# Mutating a minibinder against the MgtE intracellular domain-containing protein

The target was the magnesium transporter MgtE intracellular domain-containing protein from Campylobacterales.

Target sequence: MLDELARDKENDEYIKSFIARHPNTTSRTLVYLLKYDKVEMMGAIAGHANTSPEILELMVRSSDKLYTLFKLAQNPNTPAEALDELSEESDSDEIKLAIAQNPSTSKSTLMNLFDEDDIISIEARKNYDYQQALGH

Starting minibinder sequence: MEIEKEGVVVEEFENEDGQEEIRVRLKDDDDAYRIVKNEDGTWSLYNPLSDEKRTFDEDEVKETINRNAWYLKQIAKLLKEEEEEQ

Structure prediction before any mutation:
């Protein structure tokens, strides 16, 4: 149903964006909506619980929008390798903080954040210690 | 002229307004990124969902085609993988 509505060419950006935010929207439908590359829709896809890790990785490599990248940094499904790339390329403290707090961030990426200022370094060390306690 | 590779089609033709137009789209999909030559020699990229556009110089046309084709190839690959998981 939602996939059919997303694919309907008569449905405008507003309707397609509503579908991208809907909690029942499947990963397959979210992939299809990526082709439209609209900022509000991309932010919704980046934050969506059903967005697969492969989609999130593509979005990290293809987006230049801070809002979308921030949502990707927050999503627990974002692959560790994508978070590492994002942490190396971003000048945004908000994105770095989100990466420091992400349960999927690799230990090596967290160690690189130890040299950051204030809350970023604190959260990176806390996340690192938590992951050490879990055994990797 | 039309080239198809990896589920993505790139077409070149003259549109109804007499302008050079290049379309980049998924195979079997009418929704296309449209790259259109303007009267002043600049080019405009139109999003398939709206009339919003980005205008750029002719020396960026090849890169613009390649970037949008690459993006759609990744999407085509992911769509195929989602179908196979069902």
């Amino acid at each position: 149903m939602l996939d059919e509505l997303a694919r309907d060419k008569e449905n405008d950006e507003y309707i397609k964006s509503f579908i991208a935010r809907h909690p029942n929207t499947t990963s397959r439908t979210l992939v299809y909506l990526l082709k439209y590359d609209k900022v509000e829709m991309m932010g919704a896809i980046a934050g969506h619980a059903n967005t697969s890790p492969e989609i999130l990785e593509l979005m990290v490599r293809s987006s230049d929008k801070l809002y979308t990248l921030f949502k990707l940094a927050q999503n627990p499904n974002t692959p560790a390798e994508a978070l590492d790339e994002l942490s190396e390329e971003s000048d945004s403290d908000e994105i770095k903080l989100a990466i420091a707090q992400n349960p999927s961030t690799s230990k090596s990426t967290l160690m690189n954040l130890f040299d950051e200022d204030d809350i970023i370094s604190i959260e990176a060390r806390k996340n690192y210690d938590y992951q050490q306690a879990l055994g990797h | 002229m039309e080239i198809e590779k990896e589920g993505v089609v790139v077409e070149e033709f003259e549109n109804e307004d007499g302008q050079e137009e290049i379309r980049v789209r998924l195979k079997d999909d009418d929704d296309a990124y449209r790259i259109v030559k303007n009267e002043d020699g600049t080019w405009s990229l139109y999003n398939p969902l709206s009339d919003e556009k980005r205008t750029f110089d002719e020396d960026e046309v090849k890169e613009t085609i390649n970037r949008n084709a690459w993006y759609l190839k990744q999407i085509a690959k992911l769509l195929k993988e989602e179908e196979e998981e069902q």

Every structure described here, and every gain, loss or lack of change, was estimated by computation rather than measured.

## The binder loop beside target Lys35 and Tyr36

The first step was Asp31Glu, in a binder loop, and its predicted effect was positive. Asp31 had formed a salt bridge with target Lys35, and had both hydrogen-bonded to and rested against target Tyr36. Glu31 kept these interactions and also reached target Lys9. Glutamate carries the same charge on a side chain one methylene longer, which probably let it cover more of this lysine-rich surface. The variant became the current lead.

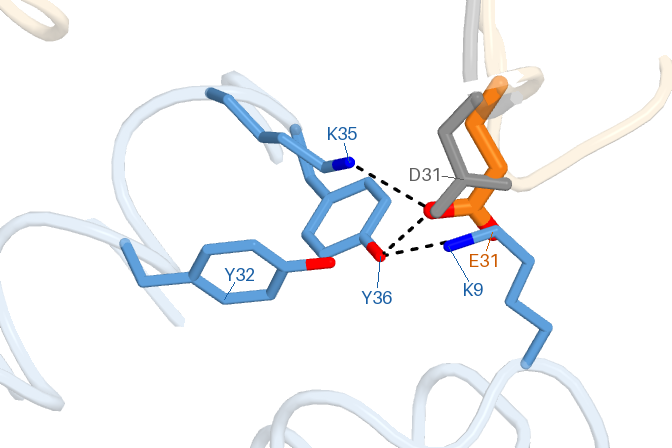
Asp31Glu near target Lys9, Lys35 and Tyr36, with the old side chain in gray, the new one in orange and target residues in blue. In every panel, a dashed line is a polar contact in that particular model; the description keeps to bonds found in a majority of the models.

## Hydrogen bonds to the target backbone

Asn47Pro, in the binder's fifth strand, was predicted to impair binding. Asn47 had hydrogen-bonded to the backbone of target Tyr36, whereas proline made no lasting contact. Its ring offers no hydrogen-bonding group and often distorts a strand, and either could explain the loss. New contacts from binder Leu79 and Glu83 to target Arg28 did not compensate, so Asn47 stayed.

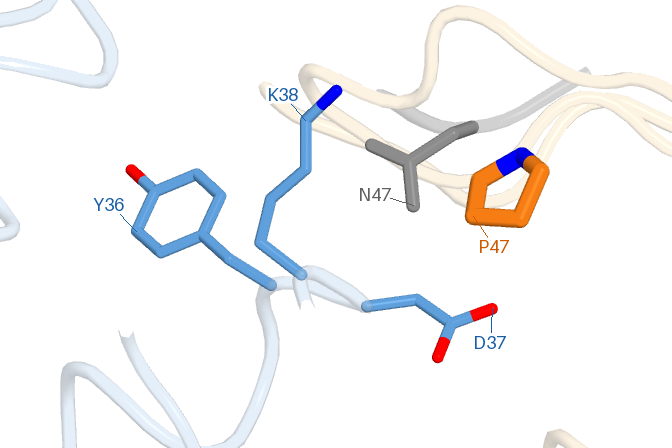
Asn47Pro beside target Tyr36, Asp37 and Lys38.

Tyr71Glu, in the binder's helix, gave a far poorer predicted binder than the current lead. Tyr71 had hydrogen-bonded to the backbone of target Leu34 while lying against that residue and Ser62. The variant could not be placed reliably on the target, so its contacts were unknown. A charged carboxylate was probably a poor substitute for an aromatic ring tipped with a hydrogen-bond donor.

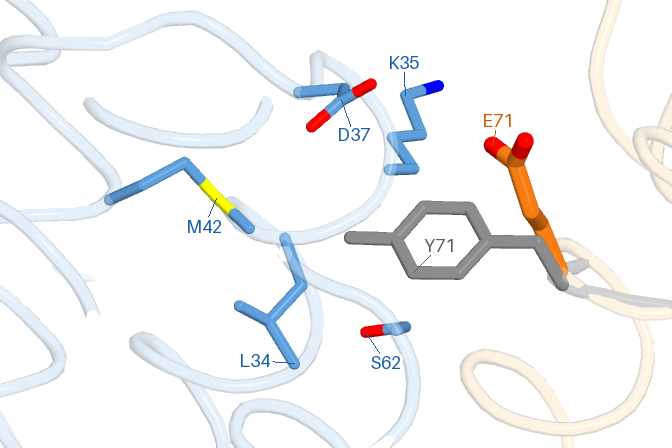
Tyr71Glu, with the variant overlaid on the earlier design's pose, near target Leu34, Met42 and Ser62.

## The acidic loop and target Lys9

With Glu31His, the design was predicted to bind much more weakly. Histidine still lay against target Lys9 and Tyr36, but lacked glutamate's salt bridge to Lys35 and hydrogen bond to Tyr36. Binder Tyr33 and Asn47 also lost their hydrogen bonds to the target backbone, although Tyr33 found a new partner in target Asp37 and binder Asp29 settled against Lys35. A mostly neutral ring apparently filled the space without replacing the polar interactions.

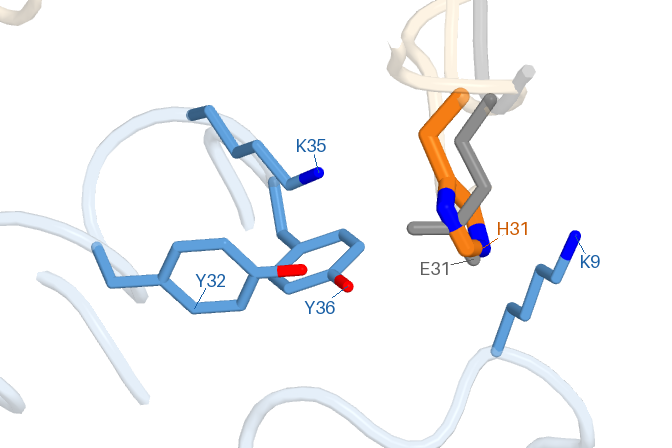
Glu31His among target Lys9, Tyr32, Lys35 and Tyr36.

At the neighboring loop position, Asp30His underperformed in silico. In the current lead, Asp30 sat against target Lys9 and formed a salt bridge with it, while histidine only grazed that lysine. Loss of the charge pair was the likely cause, though the penalty was smaller than for histidine at position 31.

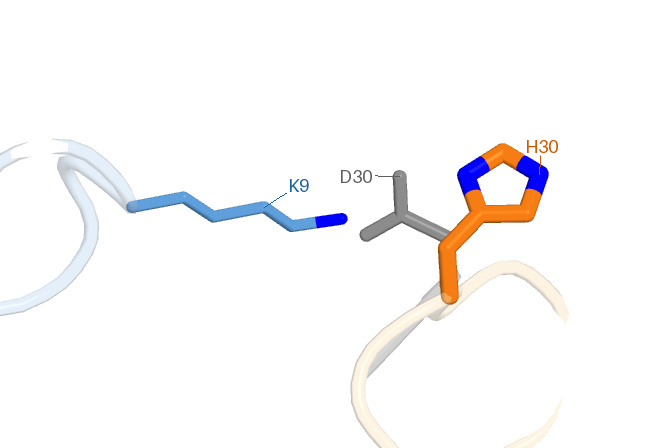
Asp30His and target Lys9.

The predicted effect of Asp29His, in the same loop, was strongly negative. Asp29 had formed salt bridges with target Lys9 and Lys35, but His29 held no consistent contact, and binder Glu31 no longer rested on Lys9. This suggested that the loop's acidic residues worked as a group to engage the target's lysines. None of the histidine mutations in this loop was carried forward.

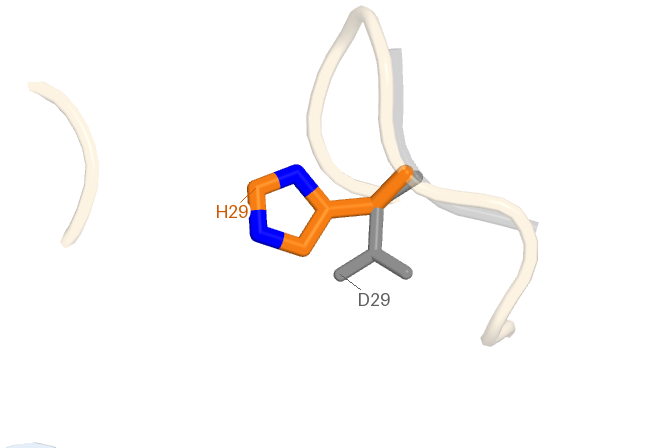
Asp29His, with the old binder overlaid on the new pose and no target residue near enough to draw.

## The binder helix and its tail

Tyr71Val, in the helix, was predicted to impair binding severely. Valine only brushed target Ser62 and gave up tyrosine's packing and backbone hydrogen bond at target Leu34. A new hydrogen bond from binder Tyr33 to the backbone of target Tyr36 did not make up the difference. Taken with the glutamate result, this implied that a hydrophobic side chain alone was insufficient, and that the site favored tyrosine's reach, ring or hydroxyl.

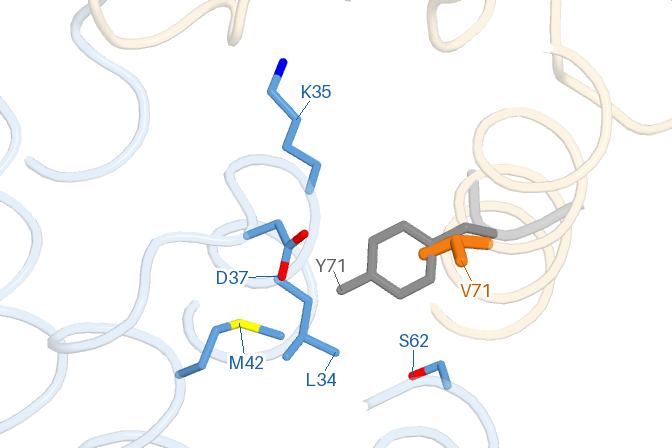
Tyr71Val near target Leu34, Lys35 and Ser62.

Gln86His changed the binder's C-terminal residue, and the predicted effect was neutral. Glutamine had made only glancing contact with target Arg28, and histidine had no regular partner, so there was probably little to lose. Binder Tyr33 again gained a hydrogen bond to the backbone of target Tyr36, without evident benefit. The current lead kept Gln86.

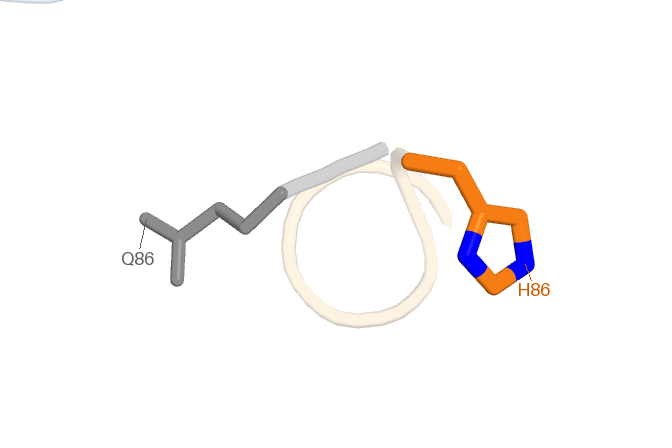
Gln86His, with the old binder superimposed on the new pose and no target residue within drawing range.

## The loop near target Lys38

Ser50Glu, in the loop after the fifth strand, left predicted binding about the same. Ser50 had hydrogen-bonded to target Lys38 in the starting design, but had no persistent contact in the current lead, and glutamate made none either. Placing an acid near a lysine was not enough to create a salt bridge, and the mutation was not kept.

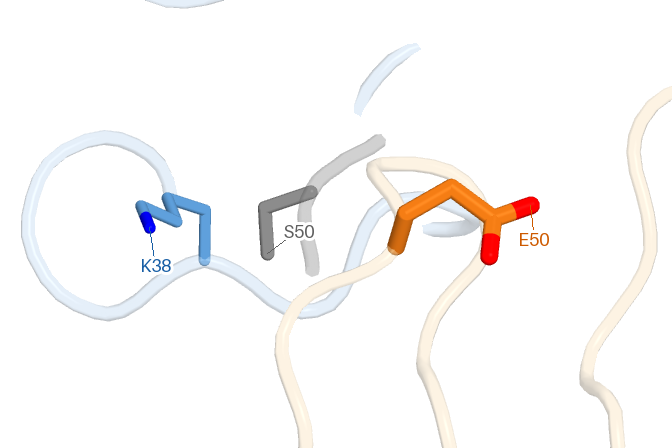
Ser50Glu and target Lys38.

## The surface around target Val31 and Tyr32

Leu79Tyr, in the binder's helix, underperformed in silico by a wide margin. Leu79 had nestled against target Val31 and Tyr32, a nonpolar surface well suited to an aliphatic side chain. No dependable arrangement of the complex emerged with tyrosine. Its larger, rigid ring may have crowded the site, but there were no reliable new contacts to confirm that. Leu79 was retained.

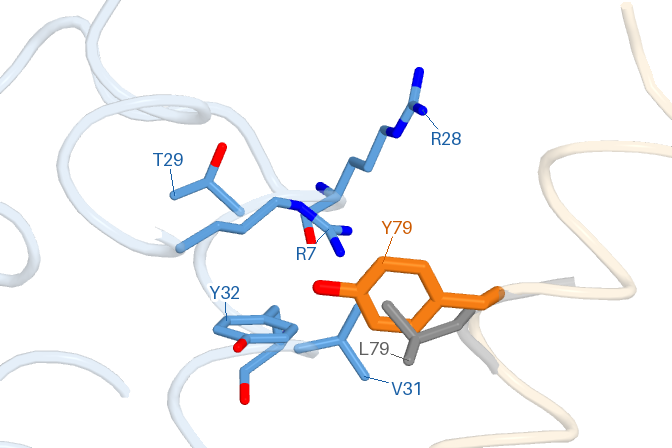
Leu79Tyr, with the variant placed on the earlier design's pose, near target Arg28, Val31 and Tyr32.

## The loops facing the target's lysines

Glu31Asn produced a much poorer predicted binder. Asparagine stayed against target Tyr36 but lost the hydrogen bond to it, the salt bridge to Lys35 and the contact with Lys9. The similarly sized aspartate of the starting design had managed the hydrogen bond and the salt bridge, which pointed to the missing charge as the main problem.

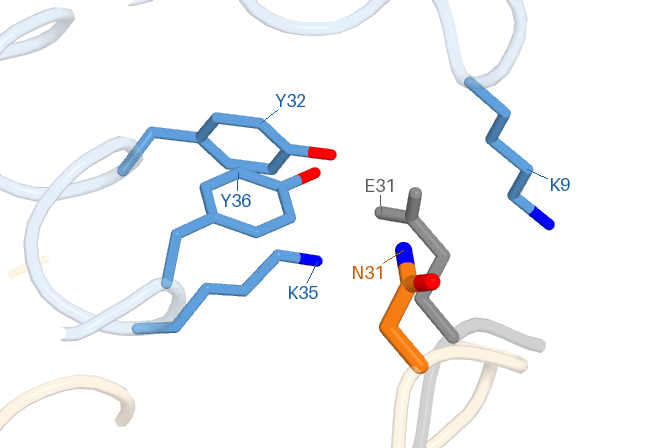
Glu31Asn beside target Lys9, Lys35 and Tyr36.

Asp29Gln, also in the acidic loop, was predicted to bind far more weakly. A neutral amide could not reproduce aspartate's salt bridges to target Lys9 and Lys35, and the variant's position on the target was too uncertain to interpret. Since histidine had also fared badly here, negative charge seemed the likeliest requirement, although side-chain size had changed both times too.

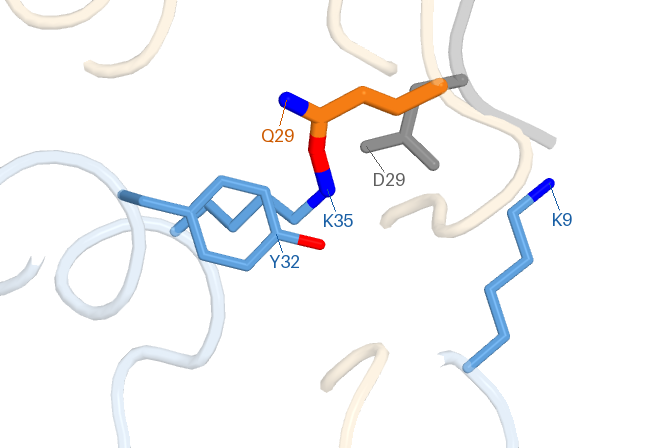
Asp29Gln near target Lys9, Tyr32 and Lys35.

For Ser50Pro, in the loop following Asn47, the predicted effect was negative. Neither serine nor proline engaged the target consistently, and binder Asn47 even gained a contact with target Lys38, so the contacts did not explain the result. Proline restricts the backbone and removes its amide hydrogen, which may have strained the loop.

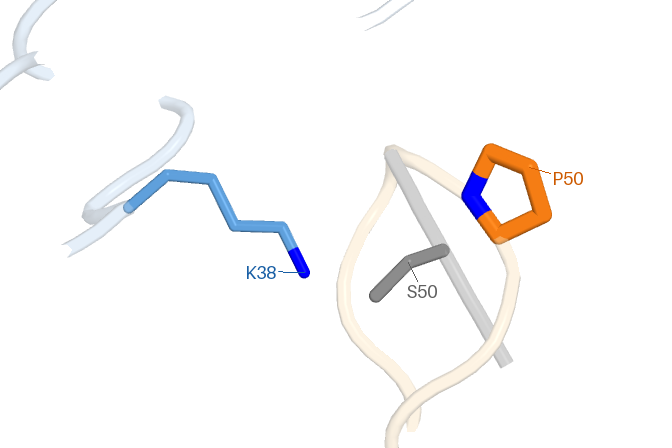
Ser50Pro and target Lys38.

Glu31Ala was predicted to impair binding greatly. Alanine still touched target Tyr36, but glutamate's hydrogen bond to that residue and its interactions with Lys9 and Lys35 were gone. Binder Asn47 also lost its hydrogen bond to the Tyr36 backbone. Histidine, asparagine and alanine had all maintained packing on Tyr36, so the carboxylate appeared to be what set glutamate apart from them. Glu31 remained in the current lead.

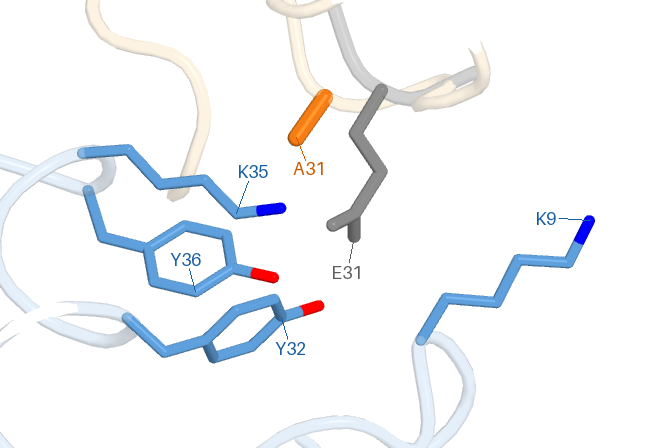
Glu31Ala among target Lys9, Tyr32, Lys35 and Tyr36.

Ser50Ala performed on a par with the current lead in silico. Like serine, alanine had no stable contact with the target, and the mutation was not adopted. With alanine and glutamate both tolerated and proline penalized, this loop position seemed to depend more on its backbone than on its side chain.

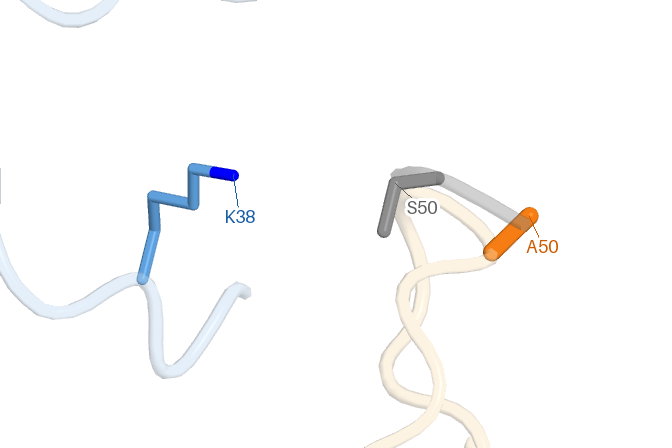
Ser50Ala and target Lys38.

## The helix end and target Arg28

Glu83Gln, near the end of the binder's helix, had a strongly negative predicted effect. Both side chains only skimmed target Arg28, and the backbone of binder Leu79 gained a hydrogen bond to that arginine, so direct contacts did not account for so large a loss. Opposite charges attract even without touching, and removing the acid may have weakened that attraction. The mutation was set aside.

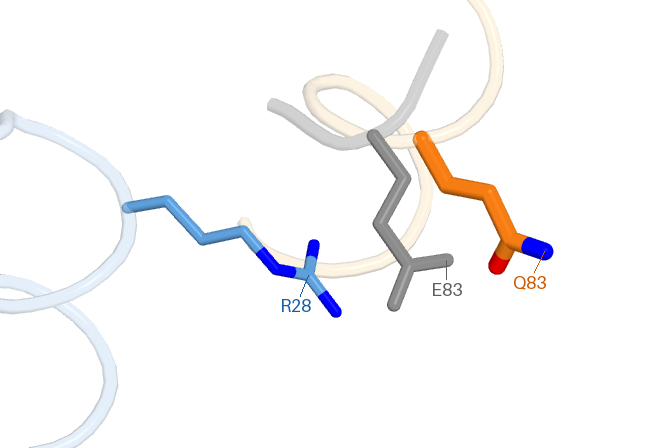
Glu83Gln and target Arg28.

With Glu83Asp at the same position, the design was predicted to bind more tightly. Where glutamate had made only marginal contact, aspartate formed a salt bridge with target Arg28, and elsewhere binder Asp51 came to rest against target Lys38. The shorter side chain probably held the charge in a better position for the arginine, a reading consistent with the poor result for neutral glutamine. This variant became the current lead.

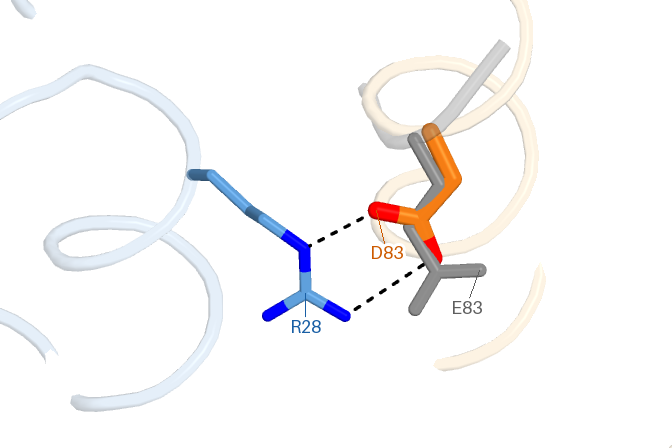
Glu83Asp and target Arg28.

## The whole interface

The best design overall carried Asp31Glu and Glu83Asp. It was a far better predicted binder than the starting design, and its interface was modelled with confidence.

Final minibinder sequence: MEIEKEGVVVEEFENEDGQEEIRVRLKDDDEAYRIVKNEDGTWSLYNPLSDEKRTFDEDEVKETINRNAWYLKQIAKLLKEEDEEQ

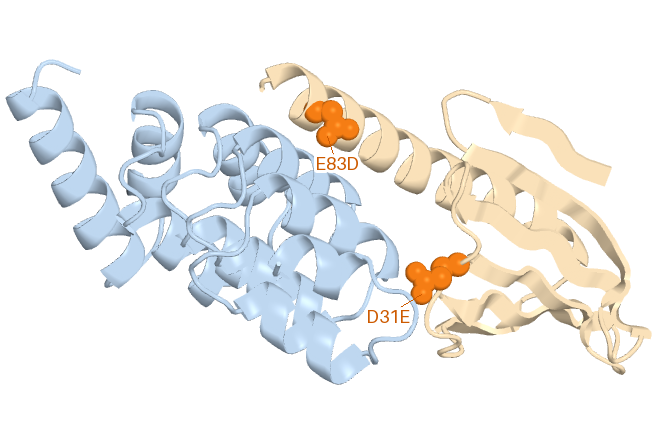
The whole final complex, with the target in pale blue, the binder in pale orange and the side chains changed from the start as orange spheres.

The predictions favored acidic binder side chains facing the target's basic residues, with length matched to each site. Asp29, Glu31 and, to a lesser degree, Asp30 served the patch formed by target Lys9, Lys35 and Tyr36, while Asp83 paired with target Arg28. The longer acid was preferred at position 31 and the shorter at position 83.

Between these charged regions, the predictions favored binder Asn47 and Tyr71, which hydrogen-bonded to the target backbone, and the aliphatic Leu79 against target Val31 and Tyr32. Binder Trp70, Ile75 and Leu78 extended the modelled hydrophobic face over target Val31, Leu34, Ile55 and Leu58, although no step tested them. Binder positions 50 and 86 tolerated some change but yielded no gain. The changes to avoid, by these predictions, were removing the negative charge at 29, 30, 31 or 83, putting a small or acidic residue at 71, enlarging Leu79 to tyrosine, and introducing proline at 47 or 50.